Scientist: The target is the addiction module toxin RelE from the Microgenomates group: MDLILSEDAEKDFLCLPKSQQAKVRKKFLALRDDPMSGKKLSGELSGYYSFRAWPYRVIYQINQTGKRIEVSAISHRQGAYK

The starting antibody Fv, numbered sequentially along each chain, is: VH: EVQLQQSGPVLVKPGASVKISCKASGYTFDDFIMHWVRQSNGKSLEWIGRIFTILDTISYKHNFKDKASLTVDKSSSTAYMELHSLTSEDSAVYYCARNFLDYWGQGTTLTVSS VL: QAVVTQESALTTSPGETVTLTCRSSTGAVTTGNYANWVQEKPDHLFTGLIAGTSKRNPGVPARFSGSLIGDKAALTITGAQTEDEAIYFCALRYGTLRVFGGGTKLTVL

Co-folded model of the target and the binder:
Amino acid sequence: MDLILSEDAEKDFLCLPKSQQAKVRKKFLALRDDPMSGKKLSGELSGYYSFRAWPYRVIYQINQTGKRIEVSAISHRQGAYK
Amino acid sequence: EVQLQQSGPVLVKPGASVKISCKASGYTFDDFIMHWVRQSNGKSLEWIGRIFTILDTISYKHNFKDKASLTVDKSSSTAYMELHSLTSEDSAVYYCARNFLDYWGQGTTLTVSS
Amino acid sequence: QAVVTQESALTTSPGETVTLTCRSSTGAVTTGNYANWVQEKPDHLFTGLIAGTSKRNPGVPARFSGSLIGDKAALTITGAQTEDEAIYFCALRYGTLRVFGGGTKLTVL
Repeated sequence: MDLILSEDAEKDFLCLPKSQQAKVRKKFLALRDDPMSGKKLSGELSGYYSFRAWPYRVIYQINQTGKRIEVSAISHRQGAYK
Repeated sequence: EVQLQQSGPVLVKPGASVKISCKASGYTFDDFIMHWVRQSNGKSLEWIGRIFTILDTISYKHNFKDKASLTVDKSSSTAYMELHSLTSEDSAVYYCARNFLDYWGQGTTLTVSS
Repeated sequence: QAVVTQESALTTSPGETVTLTCRSSTGAVTTGNYANWVQEKPDHLFTGLIAGTSKRNPGVPARFSGSLIGDKAALTITGAQTEDEAIYFCALRYGTLRVFGGGTKLTVL
């Protein structure tokens, strides 16, 4: 399945340290092969999935009609306390 | 400071191919997005495509899919656009622009003369 | 195919506030279109002013601001200066693609 990033997700990715970029890239490749491998989210994030790339999490949706994964954000798990 | 230095002006005959370079400096050469845009005389800017080096993904405006080929040489911090089967309609100034269109190269004038 | 439309030309005076707009043929412009504003000065000098609808690039004067107004993206110059005389392009994102508008020639008299 194809994987695309929103512009927000592209910014998040480009701001990561180099070693974290490499880790997240590997996780994206794995996600393309198994889109359902993430945690299904609920509540206001219903319809979204997440997976870990410690210390970051990746928020995405699966567009079944377009047959693509749409990455919405890559955030530091502790970033909300800044 | 970020700088994008493009290769010099090119004059070619119809049917030729050309490869335009865009060398980035002023930041650590890591992964990036590089856009390519052209401006024909009397026309607005035309987005050609982009390359996102992290996922090795390329997107083209559909009318450029068979016209342009985008590549990157990370070791030299240089992005390339190869243009194929040139016609006089391809005569324009071609620009590279990085990431979110914040920094632009100086432009490369392509003249295809019959 | 999406068409992005801008005013062909606008005239303002030093110290005035002027707003340039950017319309999409596909419907209302949203933050999901990540509007860019790019300035072209003489001799093909391009500078990115605004990305992601409203984010001013480093070094861009504070008089430039980006927003959504109604169904359009907008670039507002608050207190225009003579050096702001230029052509301004907007670009809207659709998926991974971008589409430029025709450009607005701003004259500052």

Colleague: All structures and binding effects here are computational predictions, not experimental measurements.

Scientist: Is heavy-chain p.Ile54Leu + light-chain p.Tyr34Phe an upgrade or a downgrade?

Colleague: A large predicted downgrade, so the starting design remains the parent. Heavy-chain Ile54, in CDR-H2, rests against target Phe13 and Arg25, with a backbone hydrogen bond to the latter. Light-chain Tyr34, in CDR-L1, touches target Glu7 and hydrogen-bonds to Asp8. The variant has no reliable pose. Losing the tyrosine hydroxyl or moving the isoleucine branch could each be responsible.

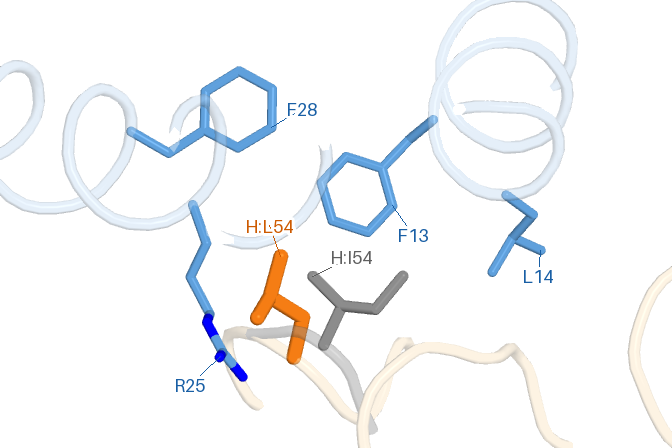
Heavy-chain p.Ile54Leu beside target Phe13, Leu14, Arg25 and Phe28, with the old side chain gray, the new one orange and target residues blue. Here and below, any dashes link polar atoms that lie close in one sampled model; the discussion ignores those that don't recur across predictions.

Scientist: Does heavy-chain p.Asp30Glu increase binding, decrease it or leave it unchanged?

Colleague: Predicted binding decreases sharply. Asp30, in CDR-H1, forms a salt bridge with target Lys18. Glutamate keeps the charge and adds just one methylene, yet the complex can no longer be modelled with confidence. The contacts don't explain so large a fall.

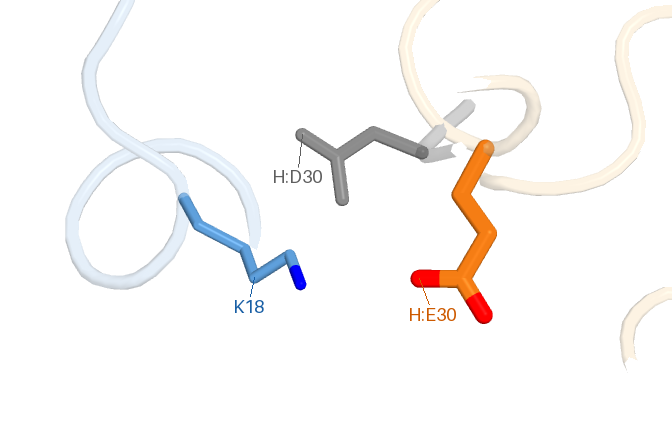
Heavy-chain p.Asp30Glu laid onto the parent's pose, near target Lys18.

Scientist: True or false: heavy-chain p.Asp31Pro would favor binding.

Colleague: True, by prediction, and it becomes the parent. Asp31, in CDR-H1, only grazes target Leu14 and Gln21, whereas proline settles against both and Phe13. An uncharged ring probably suits this largely hydrophobic patch better than a carboxylate. The gain comes even though heavy-chain Asp30 loses its salt bridge to target Lys18.

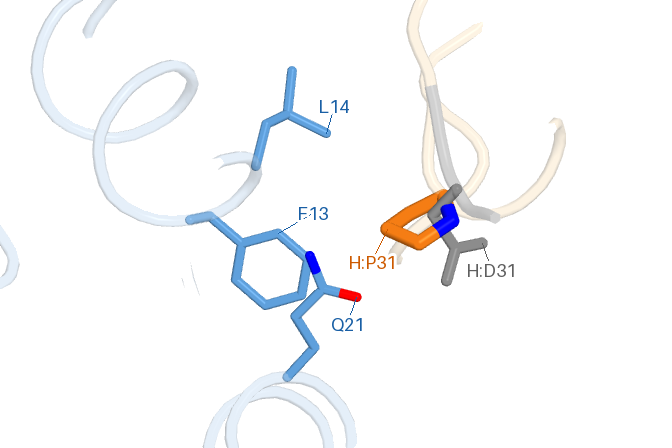
Heavy-chain p.Asp31Pro with target Phe13, Leu14 and Gln21.

Scientist: Should I prioritize heavy-chain p.Phe52Trp + p.Leu55Asn?

Colleague: No, predicted binding falls steeply. In CDR-H2, Trp52 keeps the phenylalanine's contacts with target Leu5 and Glu10 and adds Phe13. But where Leu55 lies against target Phe28, Asn55 merely brushes it, along with Leu3, Leu29 and Arg32. Heavy-chain Pro31 also loses target Leu14, and heavy-chain Lys74 comes near the like-charged target Arg25. A polar amide may suit that greasy surface poorly, or tryptophan may shift the fit.

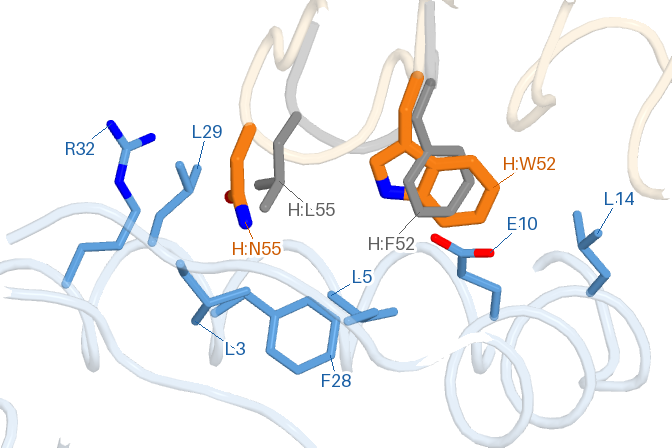
Heavy-chain p.Phe52Trp + p.Leu55Asn with target Leu3, Leu5, Glu10, Leu14, Phe28, Leu29 and Arg32.

Scientist: Would light-chain p.Thr31Tyr be a step up or down?

Colleague: Neither; it is a sideways move in the predictions, and the parent stays. Thr31, in CDR-L1, has no lasting contact with the target. The longer tyrosine reaches target Asp8, touching it and forming a hydrogen bond. That may do little more than replace a bond Asp8 would make with water.

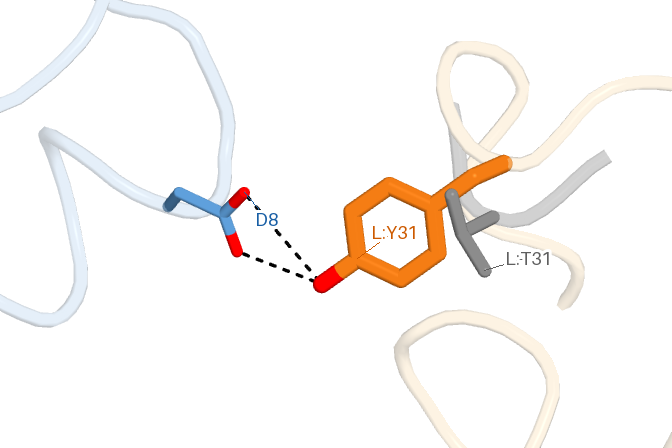
Light-chain p.Thr31Tyr with target Asp8.

Scientist: How would you classify the effect of light-chain p.Tyr34Lys?

Colleague: A large decrease in computed binding. In this parent, Tyr34 lies against target Glu7 and Asp8 and hydrogen-bonds to both the side chain and backbone of Asp8. Lysine offers a complementary charge, but yields no trustworthy pose. I infer that a flexible amine cannot replace the rigid ring and the hydroxyl it positions.

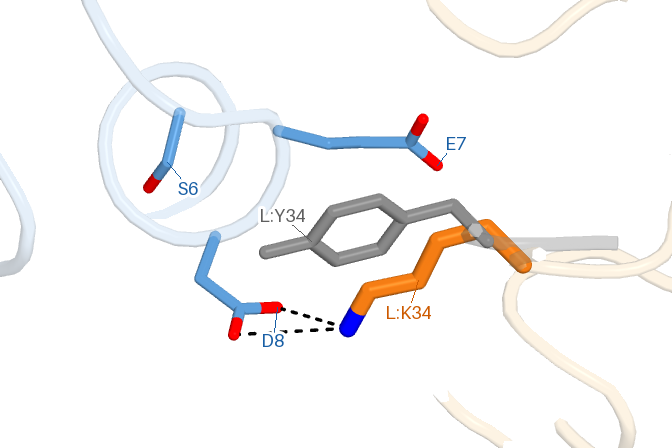
Light-chain p.Tyr34Lys with target Ser6, Glu7 and Asp8.

Scientist: True or false: heavy-chain p.Leu55Trp + light-chain p.Arg93Gln would improve on the parent.

Colleague: False; it is predicted to disfavor binding strongly. Light-chain Arg93, in CDR-L3, forms salt bridges with target Glu7 and Glu10 and hydrogen-bonds to the backbone of Leu5. Glutamine is shorter and neutral, while tryptophan might crowd target Phe28, where heavy-chain Leu55 sits. No dependable pose emerges, and either swap could be the cause.

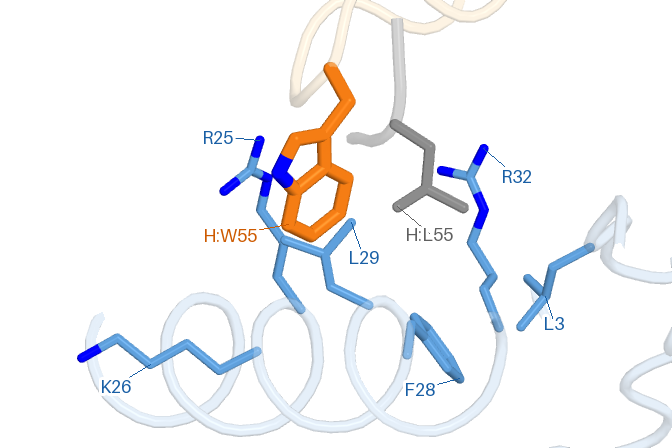
Heavy-chain p.Leu55Trp laid onto the parent's pose, near target Leu3, Arg25, Lys26, Phe28, Leu29 and Arg32.

Scientist: Is heavy-chain p.Leu55Met + light-chain p.Arg93Glu worth prioritizing?

Colleague: No, expected binding drops heavily, and the pose is uncertain. Methionine preserves the hydrophobic character that faces target Phe28. Glutamate, however, reverses the charge beside target Glu7 and Glu10, so repulsion is the likelier explanation, though the swaps aren't separated.

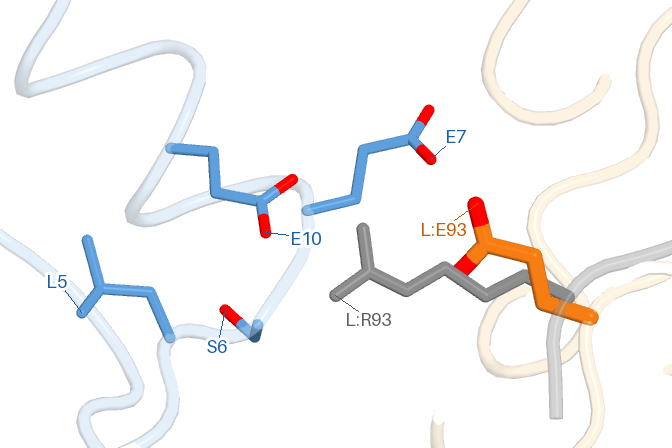
Light-chain p.Arg93Glu laid onto the parent's pose, near target Leu5, Ser6, Glu7 and Glu10.

Scientist: Upgrade or downgrade: heavy-chain p.Arg50Ser + light-chain p.Arg93Gly?

Colleague: A major predicted downgrade, with no convincing pose. Heavy-chain Arg50, in CDR-H2, shares target Glu10 with light-chain Arg93 as a salt-bridge partner. Serine and glycine have neither the reach nor the charge, which would leave that carboxylate without either arginine.

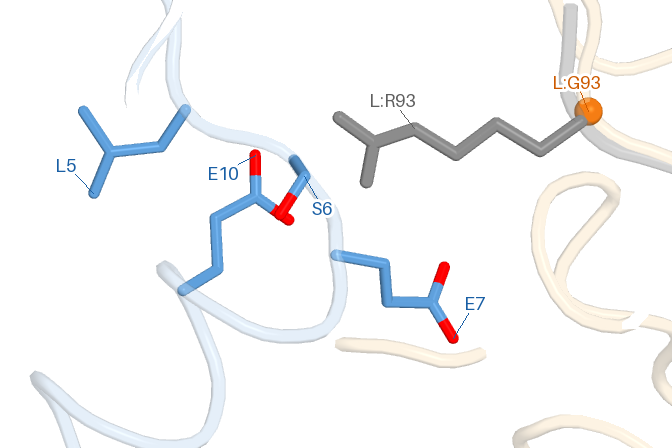
Light-chain p.Arg93Gly laid onto the parent's pose, near target Leu5, Ser6, Glu7 and Glu10.

Scientist: Does binding rise, fall or hold with heavy-chain p.Ile54Tyr + light-chain p.Tyr34His?

Colleague: It is predicted to fall a long way, and the pose is unresolved. Tyrosine may be too bulky for isoleucine's place against target Phe13 and Arg25, and histidine too short to reproduce the bonds to target Asp8. Lysine alone at light-chain position 34 already does comparable harm, so this says little about heavy-chain position 54.

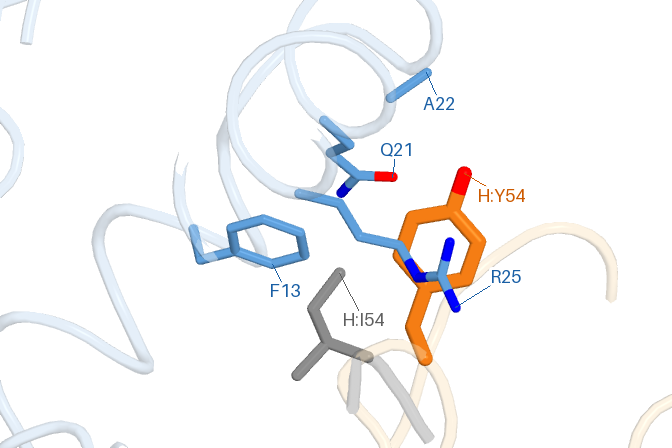
Heavy-chain p.Ile54Tyr with target Phe13, Gln21, Ala22 and Arg25.

Scientist: True or false: heavy-chain p.Pro31Tyr + light-chain p.Asn57Gln would help binding.

Colleague: True in the predictions, and this is the new parent. Heavy-chain Tyr31 keeps proline's contacts with target Phe13 and Gln21 and trades Leu14 for Arg25. Heavy-chain Ile54 picks up target Leu14, and heavy-chain Asp30 regains its salt bridge to target Lys18. Light-chain position 57, in CDR-L2, has no stable target contact before or after. The broad aromatic ring plausibly helps, but the gain belongs to the pair.

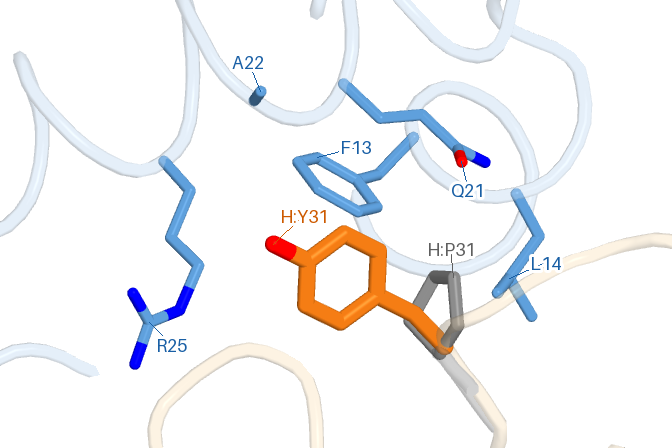
Heavy-chain p.Pro31Tyr with target Phe13, Leu14, Gln21, Ala22 and Arg25.

Scientist: Should heavy-chain p.Phe29Asp + light-chain p.Thr31Tyr be a priority?

Colleague: Yes, predicted binding rises, and both swaps carry forward. Light-chain Tyr31 again adds packing and a hydrogen bond at target Asp8, though alone it makes no difference in the earlier parent. Heavy-chain position 29, in CDR-H1, has no persistent target contact as either residue. An indirect effect on that loop is possible, but the contacts don't account for the improvement.

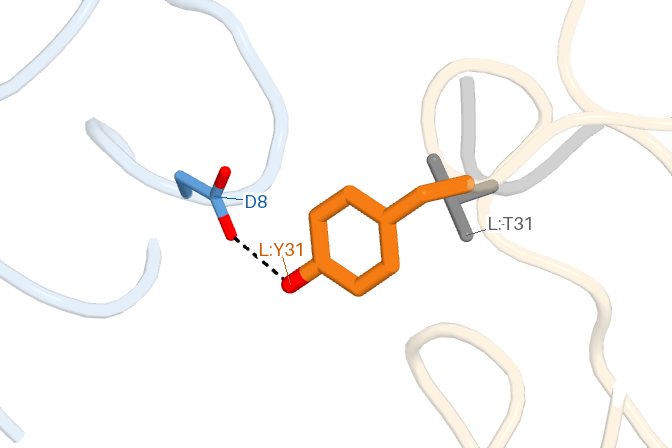
Light-chain p.Thr31Tyr with target Asp8.

Scientist: Is heavy-chain p.Phe32Asp + light-chain p.Thr96Lys an upgrade or a downgrade?

Colleague: A severe downgrade, as modelled. Light-chain Thr96, in CDR-L3, only skims target Ile4 in this parent; lysine packs against it and forms a salt bridge with target Asp2. Heavy-chain position 32, in CDR-H1, loses its faint contact with target Leu14. Heavy-chain Phe52 gains target Phe13 and heavy-chain Leu55 gains target Leu5, but heavy-chain Tyr31 comes away from target Phe13 and Arg25, and heavy-chain Asp30 stops packing against target Lys18. Perhaps heavy-chain Phe32 supports its loop, or the lysine pulls the binder askew.

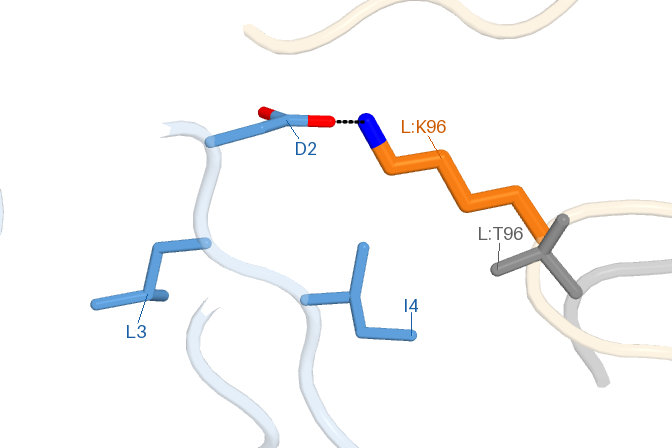
Light-chain p.Thr96Lys with target Asp2, Leu3 and Ile4.

Scientist: Classify heavy-chain p.Tyr31Ser: increased, decreased or unchanged binding?

Colleague: Decreased, by prediction. Serine hydrogen-bonds to target Gln21 but gives up the ring's packing against Phe13, Gln21 and Arg25. Heavy-chain Asp30 also loses its packing with target Lys18. This lone swap suggests that covering the patch matters more than adding a polar bond.

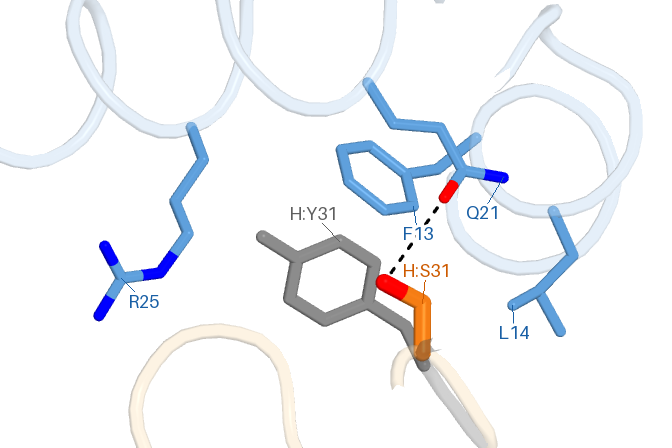
Heavy-chain p.Tyr31Ser with target Phe13, Leu14, Gln21 and Arg25.

Scientist: True or false: heavy-chain p.Ile54Val + light-chain p.Tyr31Thr would favor binding.

Colleague: False; predicted binding is essentially unaffected, so the parent stays. Valine, branched near the backbone like isoleucine, preserves the contacts with target Phe13, Arg25 and Phe28 and the backbone hydrogen bond to Arg25. Threonine lets go of target Asp8, another sign that light-chain Tyr31 contributes little.

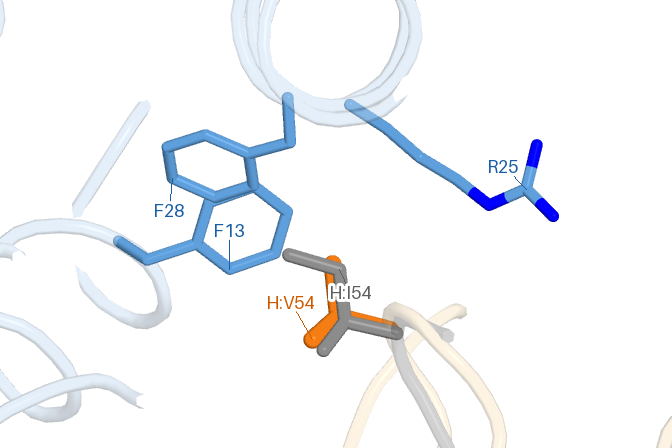
Heavy-chain p.Ile54Val with target Phe13, Arg25 and Phe28.

Scientist: Should I put heavy-chain p.Asp30Thr ahead of the parent?

Colleague: There is no particular reason to; computed binding is about the same. Threonine cannot form the salt bridge and makes only glancing contact with target Lys18. That ion pair seems dispensable here, perhaps because water competes for both charges.

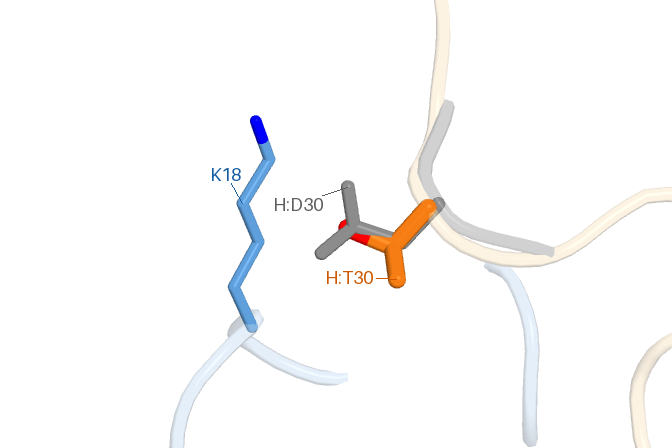
Heavy-chain p.Asp30Thr with target Lys18.

Scientist: Does heavy-chain p.Asp30His + p.Arg50Ser move us up or down?

Colleague: Sideways, in the predictions, so neither swap is kept. The salt bridges to target Lys18 and Glu10 both disappear, neither new residue holds a target contact, and heavy-chain Ile54 gains target Leu5. Light-chain Arg93 may be partner enough for target Glu10. That points to its loss as the main problem when both arginines go, although the parents differ.

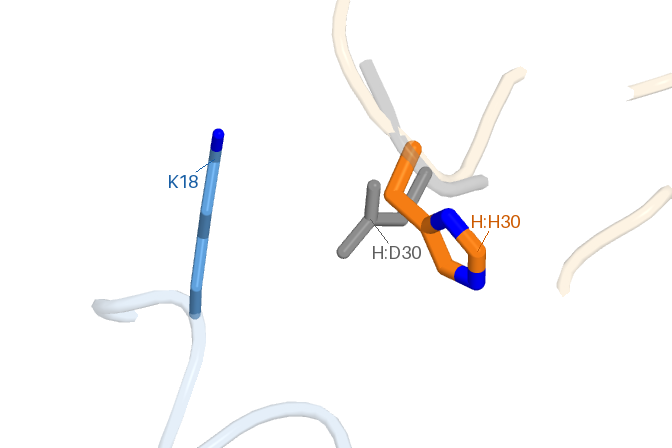
Heavy-chain p.Asp30His with target Lys18.

Scientist: Is binding increased, decreased or unchanged with heavy-chain p.Asp30Arg + light-chain p.Tyr31Phe?

Colleague: Roughly unchanged, as predicted, and the parent stands. Arginine makes no sustained contact with target Lys18, perhaps turning away from the like charge. Phenylalanine lacks the hydroxyl and loses hold of target Asp8. Such tolerance at heavy-chain position 30 leaves the earlier glutamate result unexplained.

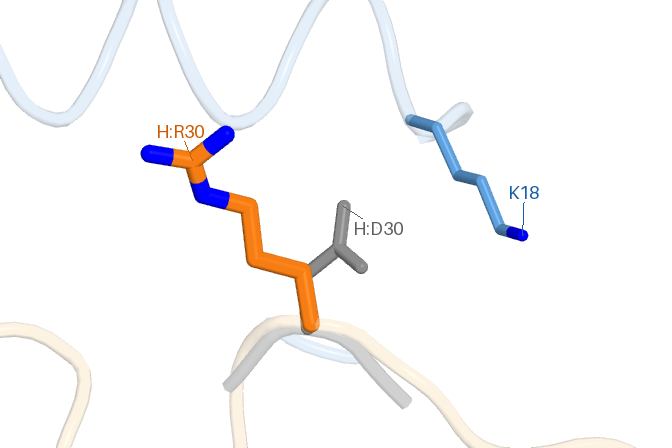
Heavy-chain p.Asp30Arg with target Lys18.

Scientist: Which design is best overall?

Colleague: The one with heavy-chain p.Phe29Asp + p.Asp31Tyr and light-chain p.Thr31Tyr + p.Asn57Gln. It has a confidently modelled interface and far better predicted binding than the start: VH: EVQLQQSGPVLVKPGASVKISCKASGYTDDYFIMHWVRQSNGKSLEWIGRIFTILDTISYKHNFKDKASLTVDKSSSTAYMELHSLTSEDSAVYYCARNFLDYWGQGTTLTVSS VL: QAVVTQESALTTSPGETVTLTCRSSTGAVTYGNYANWVQEKPDHLFTGLIAGTSKRQPGVPARFSGSLIGDKAALTITGAQTEDEAIYFCALRYGTLRVFGGGTKLTVL

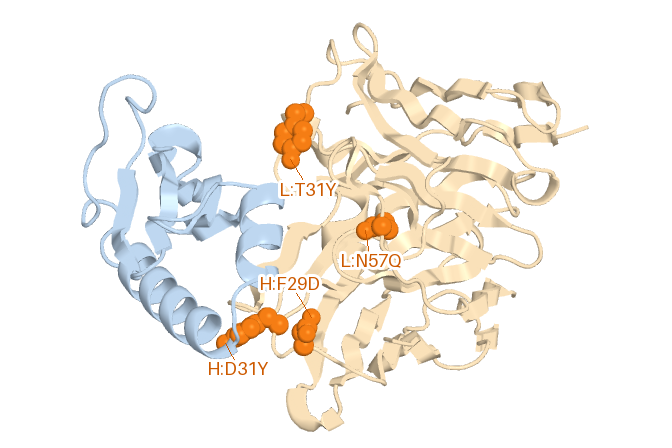
The whole final complex, with the target pale blue, the binder pale orange and side chains that differ from the start as orange spheres.

Scientist: What does this target want from a binder?

Colleague: At the target's acidic helical stretch of Glu7, Asp8 and Glu10, the predictions favor arginine at light-chain position 93 and tyrosine at light-chain position 34. Every variant replacing either fares far worse, although Arg93 never changes alone. Light-chain Arg98 and heavy-chain Ile33, Phe52 and Phe100 also meet this helix, but their individual contributions are untested.

Around target Phe13, Gln21, Arg25 and Phe28, the predictions favor packing: tyrosine at heavy-chain position 31, and isoleucine or valine at 54. Heavy-chain Leu55, finally resting on target Leu3 and Leu29, is safest kept.

They argue against a small polar residue at heavy-chain position 31, glutamate at 30, and the pairs heavy-chain p.Phe52Trp + p.Leu55Asn and heavy-chain p.Phe32Asp + light-chain p.Thr96Lys. Heavy-chain positions 30 and 50 and light-chain position 31 can give up their polar contacts at little predicted cost in the best design, so an extra salt bridge or hydrogen bond is not in itself a reason to choose a variant.